# Fitting a minibinder against the strands of a galectin

Our starting design is an 86-residue minibinder that lies against a galectin from Rhinopithecus roxellana, pairing its own strands with those of the target. Every structure and binding effect I describe is computed rather than measured.

Here is the target: MAFSGSQAPYLSPAVPFSGTIQGGLQDGLQITVNGTVLSSSGSRFAVNFQTGFSGDDIAFHFNPRFEDGGYVVCNTRQNGSWGTEERKMHMPLQKGMPFDLCFLVQSSDFKVMVNGSLFVQYFHRVPFHRVDTISVNGSVQLSYISFQVWILCDAHCLKVAVDGQHLFEYYHRLRNLPTINKLEVGGDIQLTHVQT

And here is the starting binder: QSQSFPIARNRWIRIVYRPARRSSSDLLRGARARRVEVFENDRVRVRVLELVDEDGREFVALLFRPRGLRGAPYAVLRLDSDALRR

The predicted pose of the binder on its target:
């Protein structure tokens, strides 16, 4: 099943945090990390997409550093050894401020959106399908980590998956369901991305 | 405020959202439910509503609520069709 392996959001997780990505990373998966940068004496935090909990194998390390005018380090760790850093010499985050980080997994790269704007592209150095764990550490407080909703409307039914897990098929009963051509989104949410 | 997107049959639609302050918009205002079905697993509860608006148009709404959250907010997805152009 293309949508297996995701789960309900992690709500108010304590930092340092490690949690399973059920089913691992998949092409097209978007993971949202919402939190607040602490204004305390700490100067860094990191989000890691990794294999297992040991920290020896990190496919994508995303490390904002509030030092030297602010910059972000991206890297990969293999068998405990770091590769060459890729640095973005721009800091889109602010100490003491809430943020939204969206990590989009694509076949060739990760894309990171910060507060809705594309910030970095990080080409895969190791296969992303080995990633089954997200961890977060450093000077950050987390509000939630969430995943995505998938909907397919075909001639016979609506198919719905949430956080990578198939939930149901709903066979059309209304005469207009096979002609659905519009989606409207509302409620007690902030919409961060829609791909049609 | 709600946002509207054209969609096509037989294409997967990916929707990413986060909980937020209660919105004042109401996609279902003036509509009456004719049928409600509930689908859930251990993480999420989804209500599928078959509704009729004030103009007699039938549509479907999906209400998503994460389980395990007291007073959890709903994401509301309205699936509709424009009048057929043919």
């Amino acid at each position: 099943m293309a949508f297996s392996g995701s789960q309900a959001p992690y709500l108010s997780p304590a930092v340092p945090f490690s949690g399973t990505i059920q089913g691992g990373l998949q092409d097209g998966l978007q993971i949202t990390v919402n939190g607040t940068v602490l204004s305390s004496s700490g100067s860094r935090f990191a989000v890691n997409f990794q294999t297992g909990f040991s920290g020896d194998d990190i496919a994508f390390h995303f490390n904002p550093r509030f030092e030297d005018g602010g910059y972000v380090v991206c890297n990969t760790r293999q068998n405990g050894s770091w590769g060459t850093e890729e640095r973005k010499m721009h800091m889109p985050l602010q100490k003491g401020m809430p943020f939204d980080l969206c990590f989009l997994v694509q076949s060739s790269d990760f894309k990171v959106m910060v507060n809705g704007s594309l910030f970095v592209q990080y080409f895969h150095r190791v296969p992303f399908h080995r990633v089954d764990t997200i961890s977060v550490n450093g000077s950050v407080q987390l509000s939630y980590i969430s995943f995505q909703v998938w909907i397919l409307c075909d001639a016979h039914c609506l198919k719905v998956a949430v956080d990578g897990q198939h939930l149901f098929e709903y066979y059309h009963r209304l005469r207009n369901l096979p002609t659905i051509n519009k989606l409207e989104v509302g409620g007690d949410i902030q919409l961060t991305h829609v791909q049609t | 405020q709600s946002q509207s997107f054209p969609i096509a049959r037989n294409r997967w639609i990916r929707i990413v959202y986060r909980p937020a302050r209660r919105s004042s918009s109401d996609l279902l205002r003036g509509a009456r439910a004719r049928r409600v079905e509930v689908f859930e697993n251990d993480r999420v509860r989804v209500r599928v509503l078959e509704l009729v608006d004030e103009d007699g148009r039938e549509f479907v709404a999906l209400l998503f609520r994460p389980r395990g959250l007291r007073g959890a907010p709903y994401a509301v997805l309205r699936l509709d069709s424009d009048a057929l152009r043919r």

The binder's first, second and sixth strands form backbone hydrogen bonds with the target, mostly along Val149 to Cys153 and Asn181 to Gln195. Its third and fourth strands lay side chains over target Leu167, Phe168 and Tyr170. This design is our first lead, and each candidate is built from the current lead and compared with it.

## Glu50 to Val, Tyr74 to Lys, Ser81 to Thr

The binder with these replacements is expected to bind about as avidly as the current lead, which stays. Val50 gives up a hydrogen bond to target Tyr170 but still rests against it. Lys74 keeps the backbone bond to target Asp188, and Thr81 stays against target Thr179.

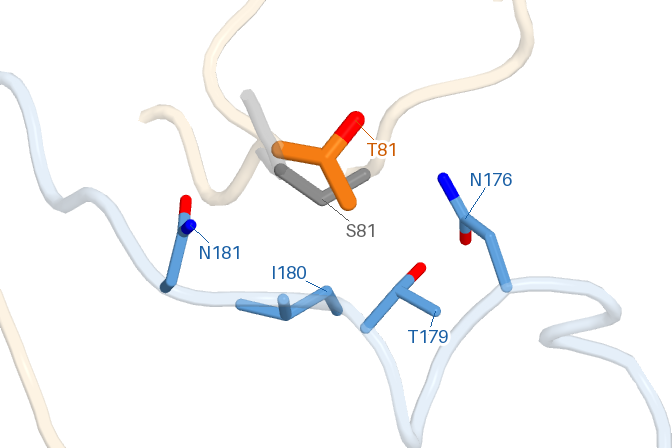
Ser81 to Thr near target Thr179 and Asn181, with the old side chain gray, the new one orange and target residues blue. Here and below, any dashes link polar atoms that lie close in one sampled model; the description keeps to bonds found in a majority of the models.

## Arg18 to Leu, Glu50 to Met

With this pair in place, predicted binding is about the same, so the lead stands. Leu18 loses a salt bridge to target Asp100, and Met50 loses the hydrogen bond to target Tyr170. Neither polar link seems essential.

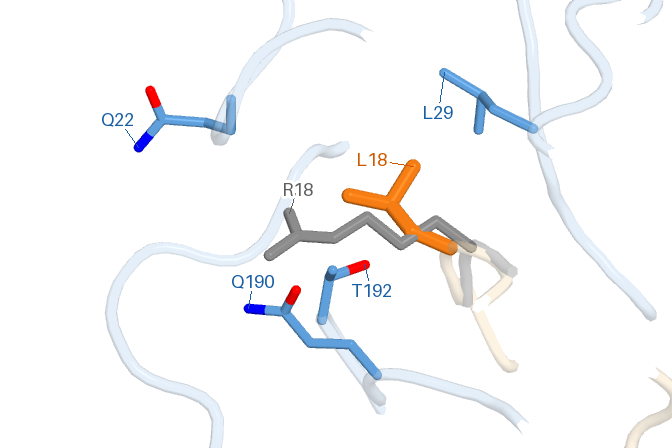
Arg18 to Leu beside target Gln190 and Thr192.

## Tyr17 to Phe, Val76 to Ile

Introduced into the binder, these replacements give a greatly improved predicted affinity, and this candidate becomes the current lead. Where Tyr17 touches target Ile189, Phe17 also reaches Phe147, Val149 and Leu191, and forms a backbone hydrogen bond with Phe147. Removing the hydroxyl plausibly lets the ring settle among these nonpolar side chains. Ile76 keeps its backbone bond to target Gly186, and we cannot separate its share of the gain.

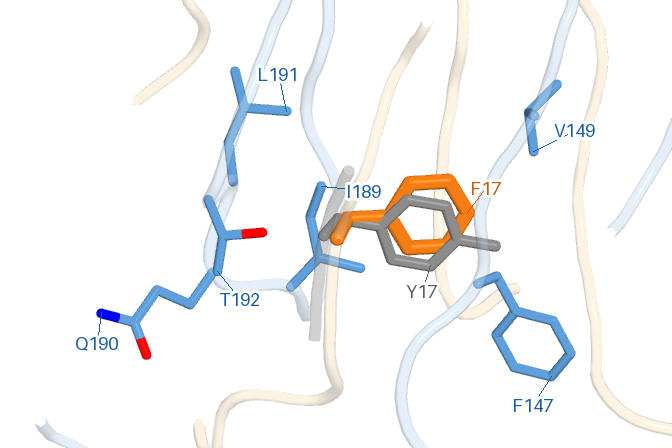
Tyr17 to Phe among target Phe147, Val149, Ile189 and Leu191.

## Leu27 to Tyr, Glu37 to Asp, Ala75 to Gln

This set, compared with the current lead, is predicted to reduce affinity, and we leave it behind. Tyr27 and Asp37 gain hydrogen bonds to target Glu184 and Tyr170, respectively. However, Gln75 puts a polar group by target Ile189, and binder Ala20 loses its backbone bond to target Asp188. Those costs may outweigh the new bonds.

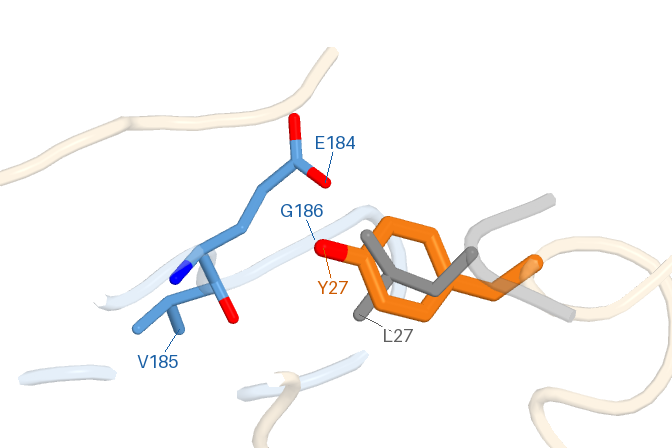
Leu27 to Tyr beside target Glu184, Val185 and Gly186.

## Arg43 to His, Ile76 to Leu, Leu77 to Gly

Introducing these replacements sharply lowers predicted affinity, so none is kept. His43 touches target Ala8, and Leu76 holds its backbone bond but loses contact with target Gly187. Gly77 has no side chain to set against target Val185. Glycine also tends to loosen strands, making it my main suspect, though it is not tested alone.

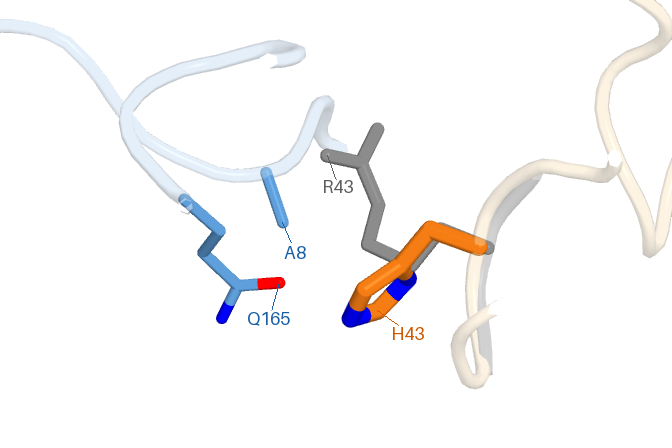
Arg43 to His near target Ala8 and Gln165.

## Arg14 to Pro, Asp80 to Glu

The binder with this pair is expected to bind far less avidly, and the lead is unchanged. Pro14 loses arginine's hydrogen bonds to target Gln148 and His193, and further along the strand, Phe17 loses its backbone bond to target Phe147. Proline may be distorting the strand pairing. A new salt bridge from Glu80 to target Lys182 does not rescue the candidate.

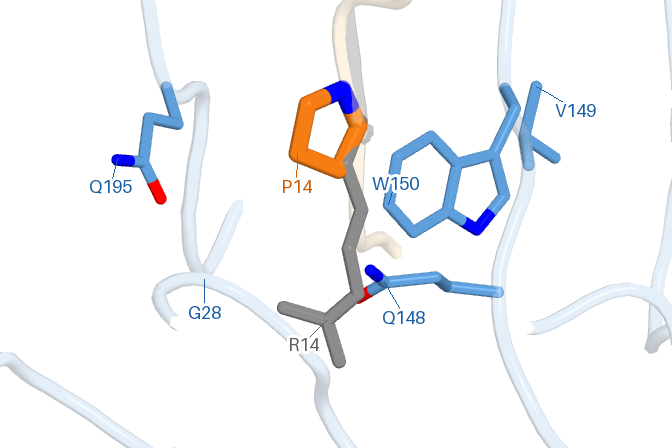
Arg14 to Pro beside target Gln148, Trp150 and Gln195.

## Arg9 to Gln, Glu50 to Asp, Val60 to Ile

With these replacements in place, predicted binding is stronger, and all three pass into a new lead. Where Arg9 touches target Pro178, Gln9 meets Cys153, Asp154 and Thr179 and hydrogen-bonds to the Ile180 backbone. Asp50 keeps the bond to target Tyr170, while the larger Ile60 reaches target Leu158 as well as Leu177. A closer fit at 9 or 60 could account for the gain.

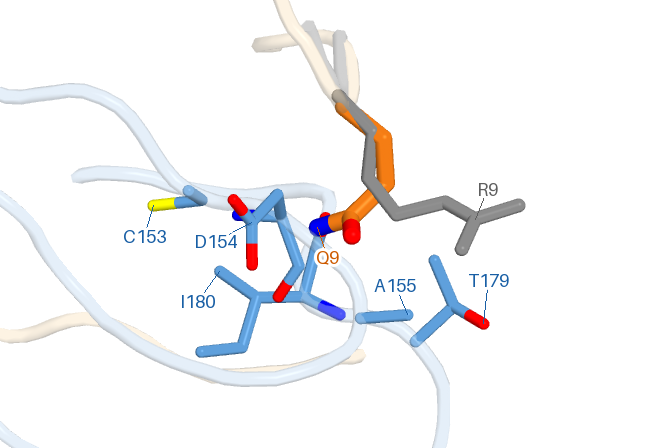
Arg9 to Gln among target Cys153, Asp154, Thr179 and Ile180.

## Arg14 to Lys, Ala20 to Ile

Introduced together, these replacements compromise predicted affinity and are dropped. Lys14 keeps the positive charge but loses the hydrogen bonds to target Gln148 and His193, while Ile20 adds contact with target Asp188. Arginine's branched hydrogen-bonding group may matter more than charge alone, although the bulk at 20 could also contribute.

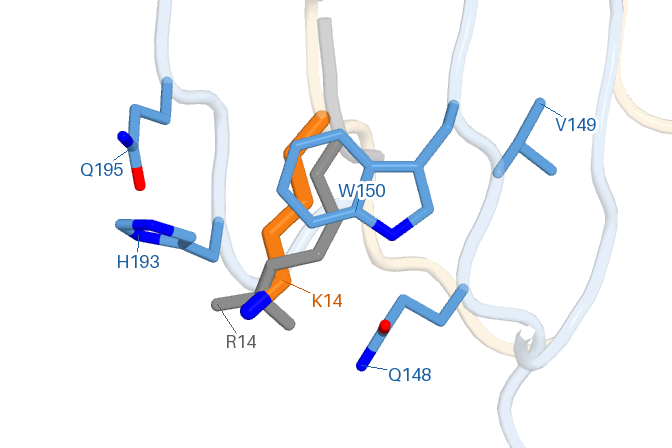
Arg14 to Lys beside target Gln148, Trp150 and His193.

## Ile13 to Lys, Leu69 to Gly, Arg78 to Tyr

This combination is predicted to reduce affinity greatly, so we keep the current lead. Tyr78 loses the salt bridge to target Glu184. Lys13 retains its backbone bond to target Ile151 but brings charge toward nonpolar residues. Either could hurt. Position 69 has no lasting contact with the target before or after, so any effect there is probably indirect.

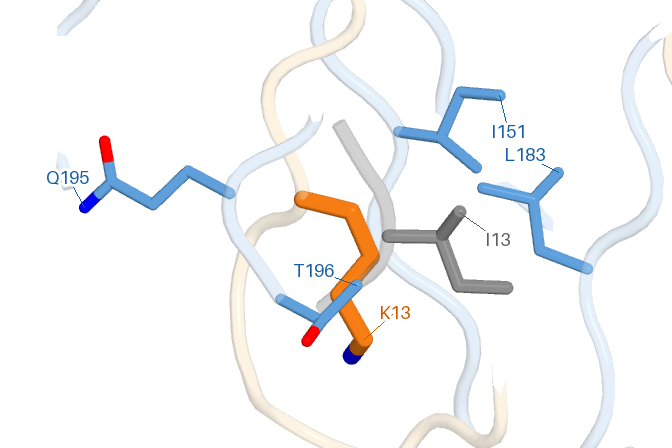
Ile13 to Lys near target Ile151, Leu183 and Thr196.

## Gln3 to Arg, Ser81 to Asn

Introducing this pair keeps predicted affinity about level, and the lead stays. Arg3 loses contact with target Leu191 but holds the backbone bond to Val185. Asn81, like serine, bonds to the backbone of target Thr179.

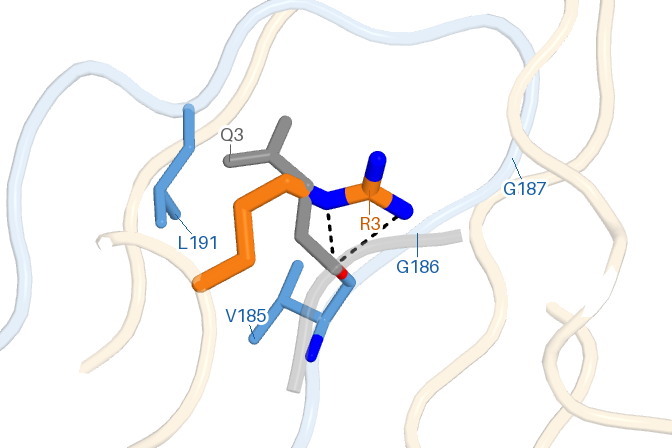
Gln3 to Arg near target Val185 and Leu191.

## Arg18 to Val, Pro73 to Trp

The binder with these replacements is expected to bind about as avidly as the current lead, and is not adopted. Val18 trades a hydrogen bond to target Gln190 for contact with Tyr144 and Thr192, keeping its backbone pairing. Trp73 reaches beyond target Asp188 to Ile145, Phe147 and Ile189. Notice that more contact need not mean a better prediction.

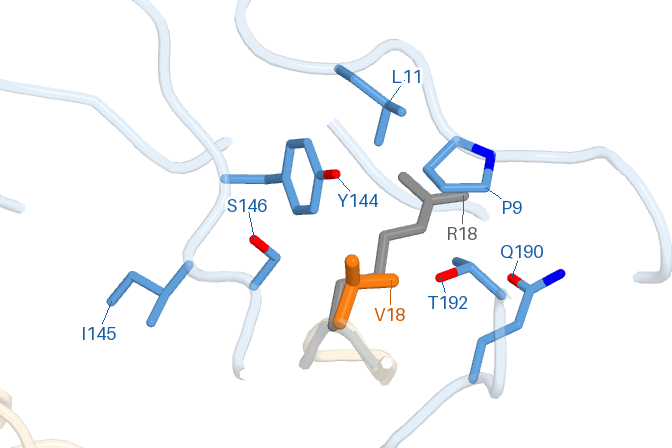
Arg18 to Val near target Tyr144, Ser146, Gln190 and Thr192.

## Asn10 to Asp, Pro66 to Met

With this pair in place, modelled binding is about the same, and neither is carried forward. Asp10 keeps the backbone bond to target Cys153 but sits near the like-charged Asp154. Met66 adds contact with target Ile145. The effects may be small, or they may cancel.

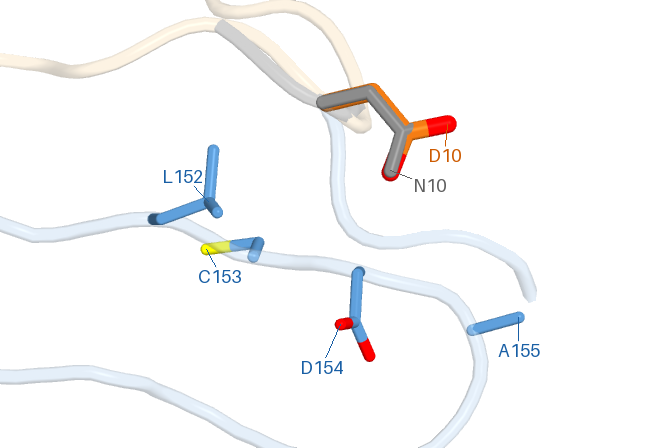
Asn10 to Asp beside target Cys153 and Asp154.

## Phe17 to Leu, Leu27 to Val, Leu77 to Asp

Introduced into the binder, this set severely compromises predicted affinity and is discarded. Leu17 keeps the same partners as phenylalanine, but Val27 only grazes the target, Asp77 loses contact with target Leu183, and the binder shifts position. A charge at nonpolar position 77 is a likely cause, though the two smaller side chains may share the blame.

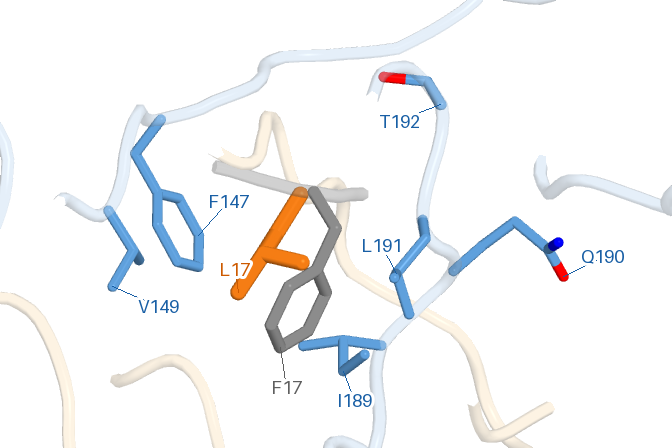
Phe17 to Leu among target Phe147, Val149, Ile189 and Leu191.

## Asn10 to Asp, Ser25 to His

This pair is predicted to preserve affinity, leaving the lead in place. Asp10 again holds its backbone bond despite nearby target Asp154. Ser25 only brushes the target, and His25 makes no consistent contact, so there seems little to lose there.

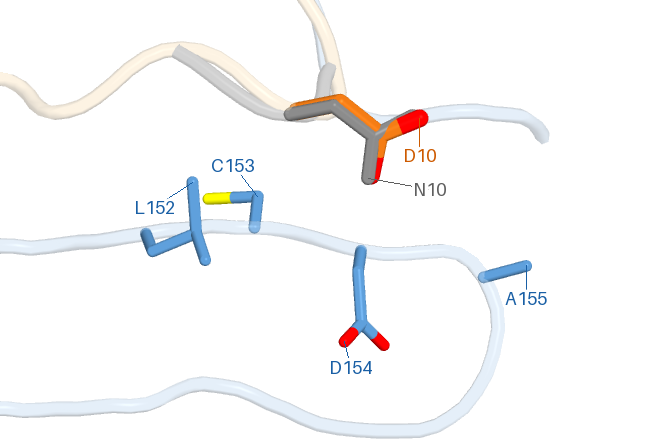
Asn10 to Asp near target Leu152, Cys153, Asp154 and Ala155.

## Ile15 to Val, Arg18 to Ile, Tyr74 to Glu

Introducing these replacements leaves computed affinity about the same, and the lead holds. Val15 loses contact with target Ile151 and Leu183, while Ile18 finds new neighbors, including target Pro98 and Ile145. All three positions keep their backbone hydrogen bonds, which may explain the tolerance.

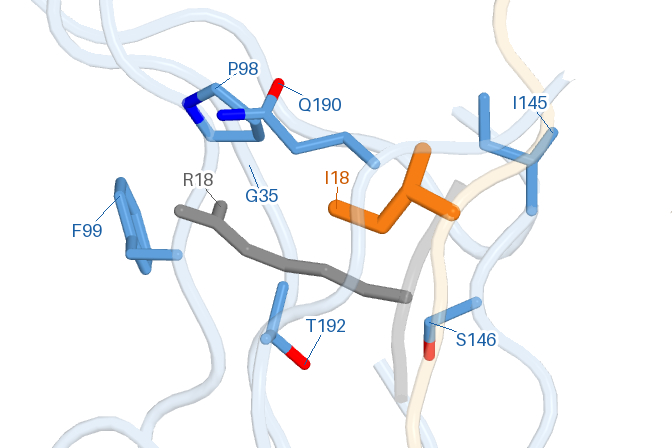
Arg18 to Ile near target Pro98, Ile145, Ser146 and Thr192.

## Arg18 to Lys, Arg35 to Tyr

The binder with this pair is expected to bind about as avidly as the current lead, which we retain. Lys18 stays paired with target Gln190. Tyr35 replaces a like-charge encounter with target Arg173 by a hydrogen bond and touches target Tyr170, while binder Glu37 loses contact with that ring. That exchange may offset any benefit.

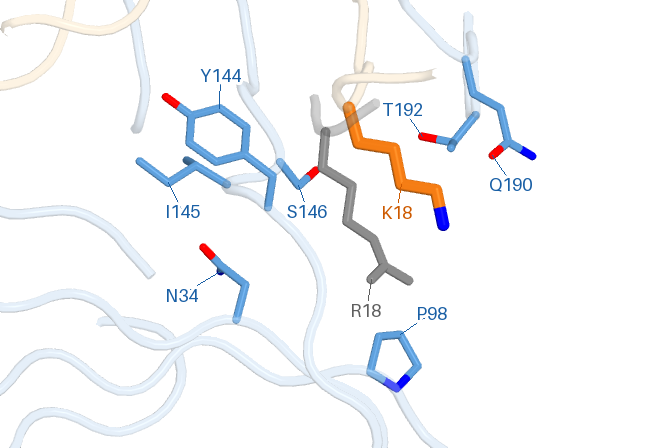
Arg18 to Lys near target Ser146, Gln190 and Thr192.

## What this target wants from a binder

The best design overall carries Arg9 to Gln, Tyr17 to Phe, Glu50 to Asp, Val60 to Ile and Val76 to Ile, and is predicted to bind far more strongly than the start.

Here is its sequence: QSQSFPIAQNRWIRIVFRPARRSSSDLLRGARARRVEVFENDRVRVRVLDLVDEDGREFIALLFRPRGLRGAPYAILRLDSDALRR

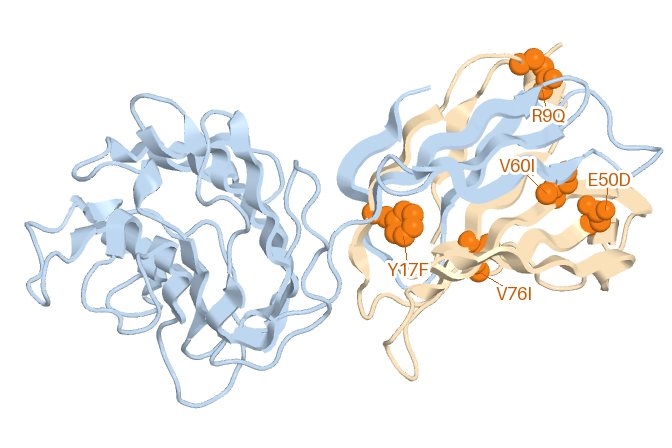
The final complex, with the target pale blue, the binder pale orange and side chains that differ from the start as orange spheres.

The predictions favor intact backbone pairing along the binder's first, second and sixth strands, supported by nonpolar side chains. That means phenylalanine at 17 against target Phe147, Val149, Ile189 and Leu191, isoleucine at 60 and 76, and leucine at 27 and 77. Among polar residues, they favor glutamine at 9, arginine at 14 toward target Gln148 and His193, and arginine at 78 opposite target Glu184. Binder positions 18, 50, 74 and 81 accept several side chains.

They disfavor candidates with proline or lysine at 14, glycine or aspartate at 77, lysine at 13, or glutamine at 75. Because the replacements come in groups, each of these preferences is an inference. Taken together, the predictions favor protecting the paired strands and their nonpolar packing over simply adding contacts.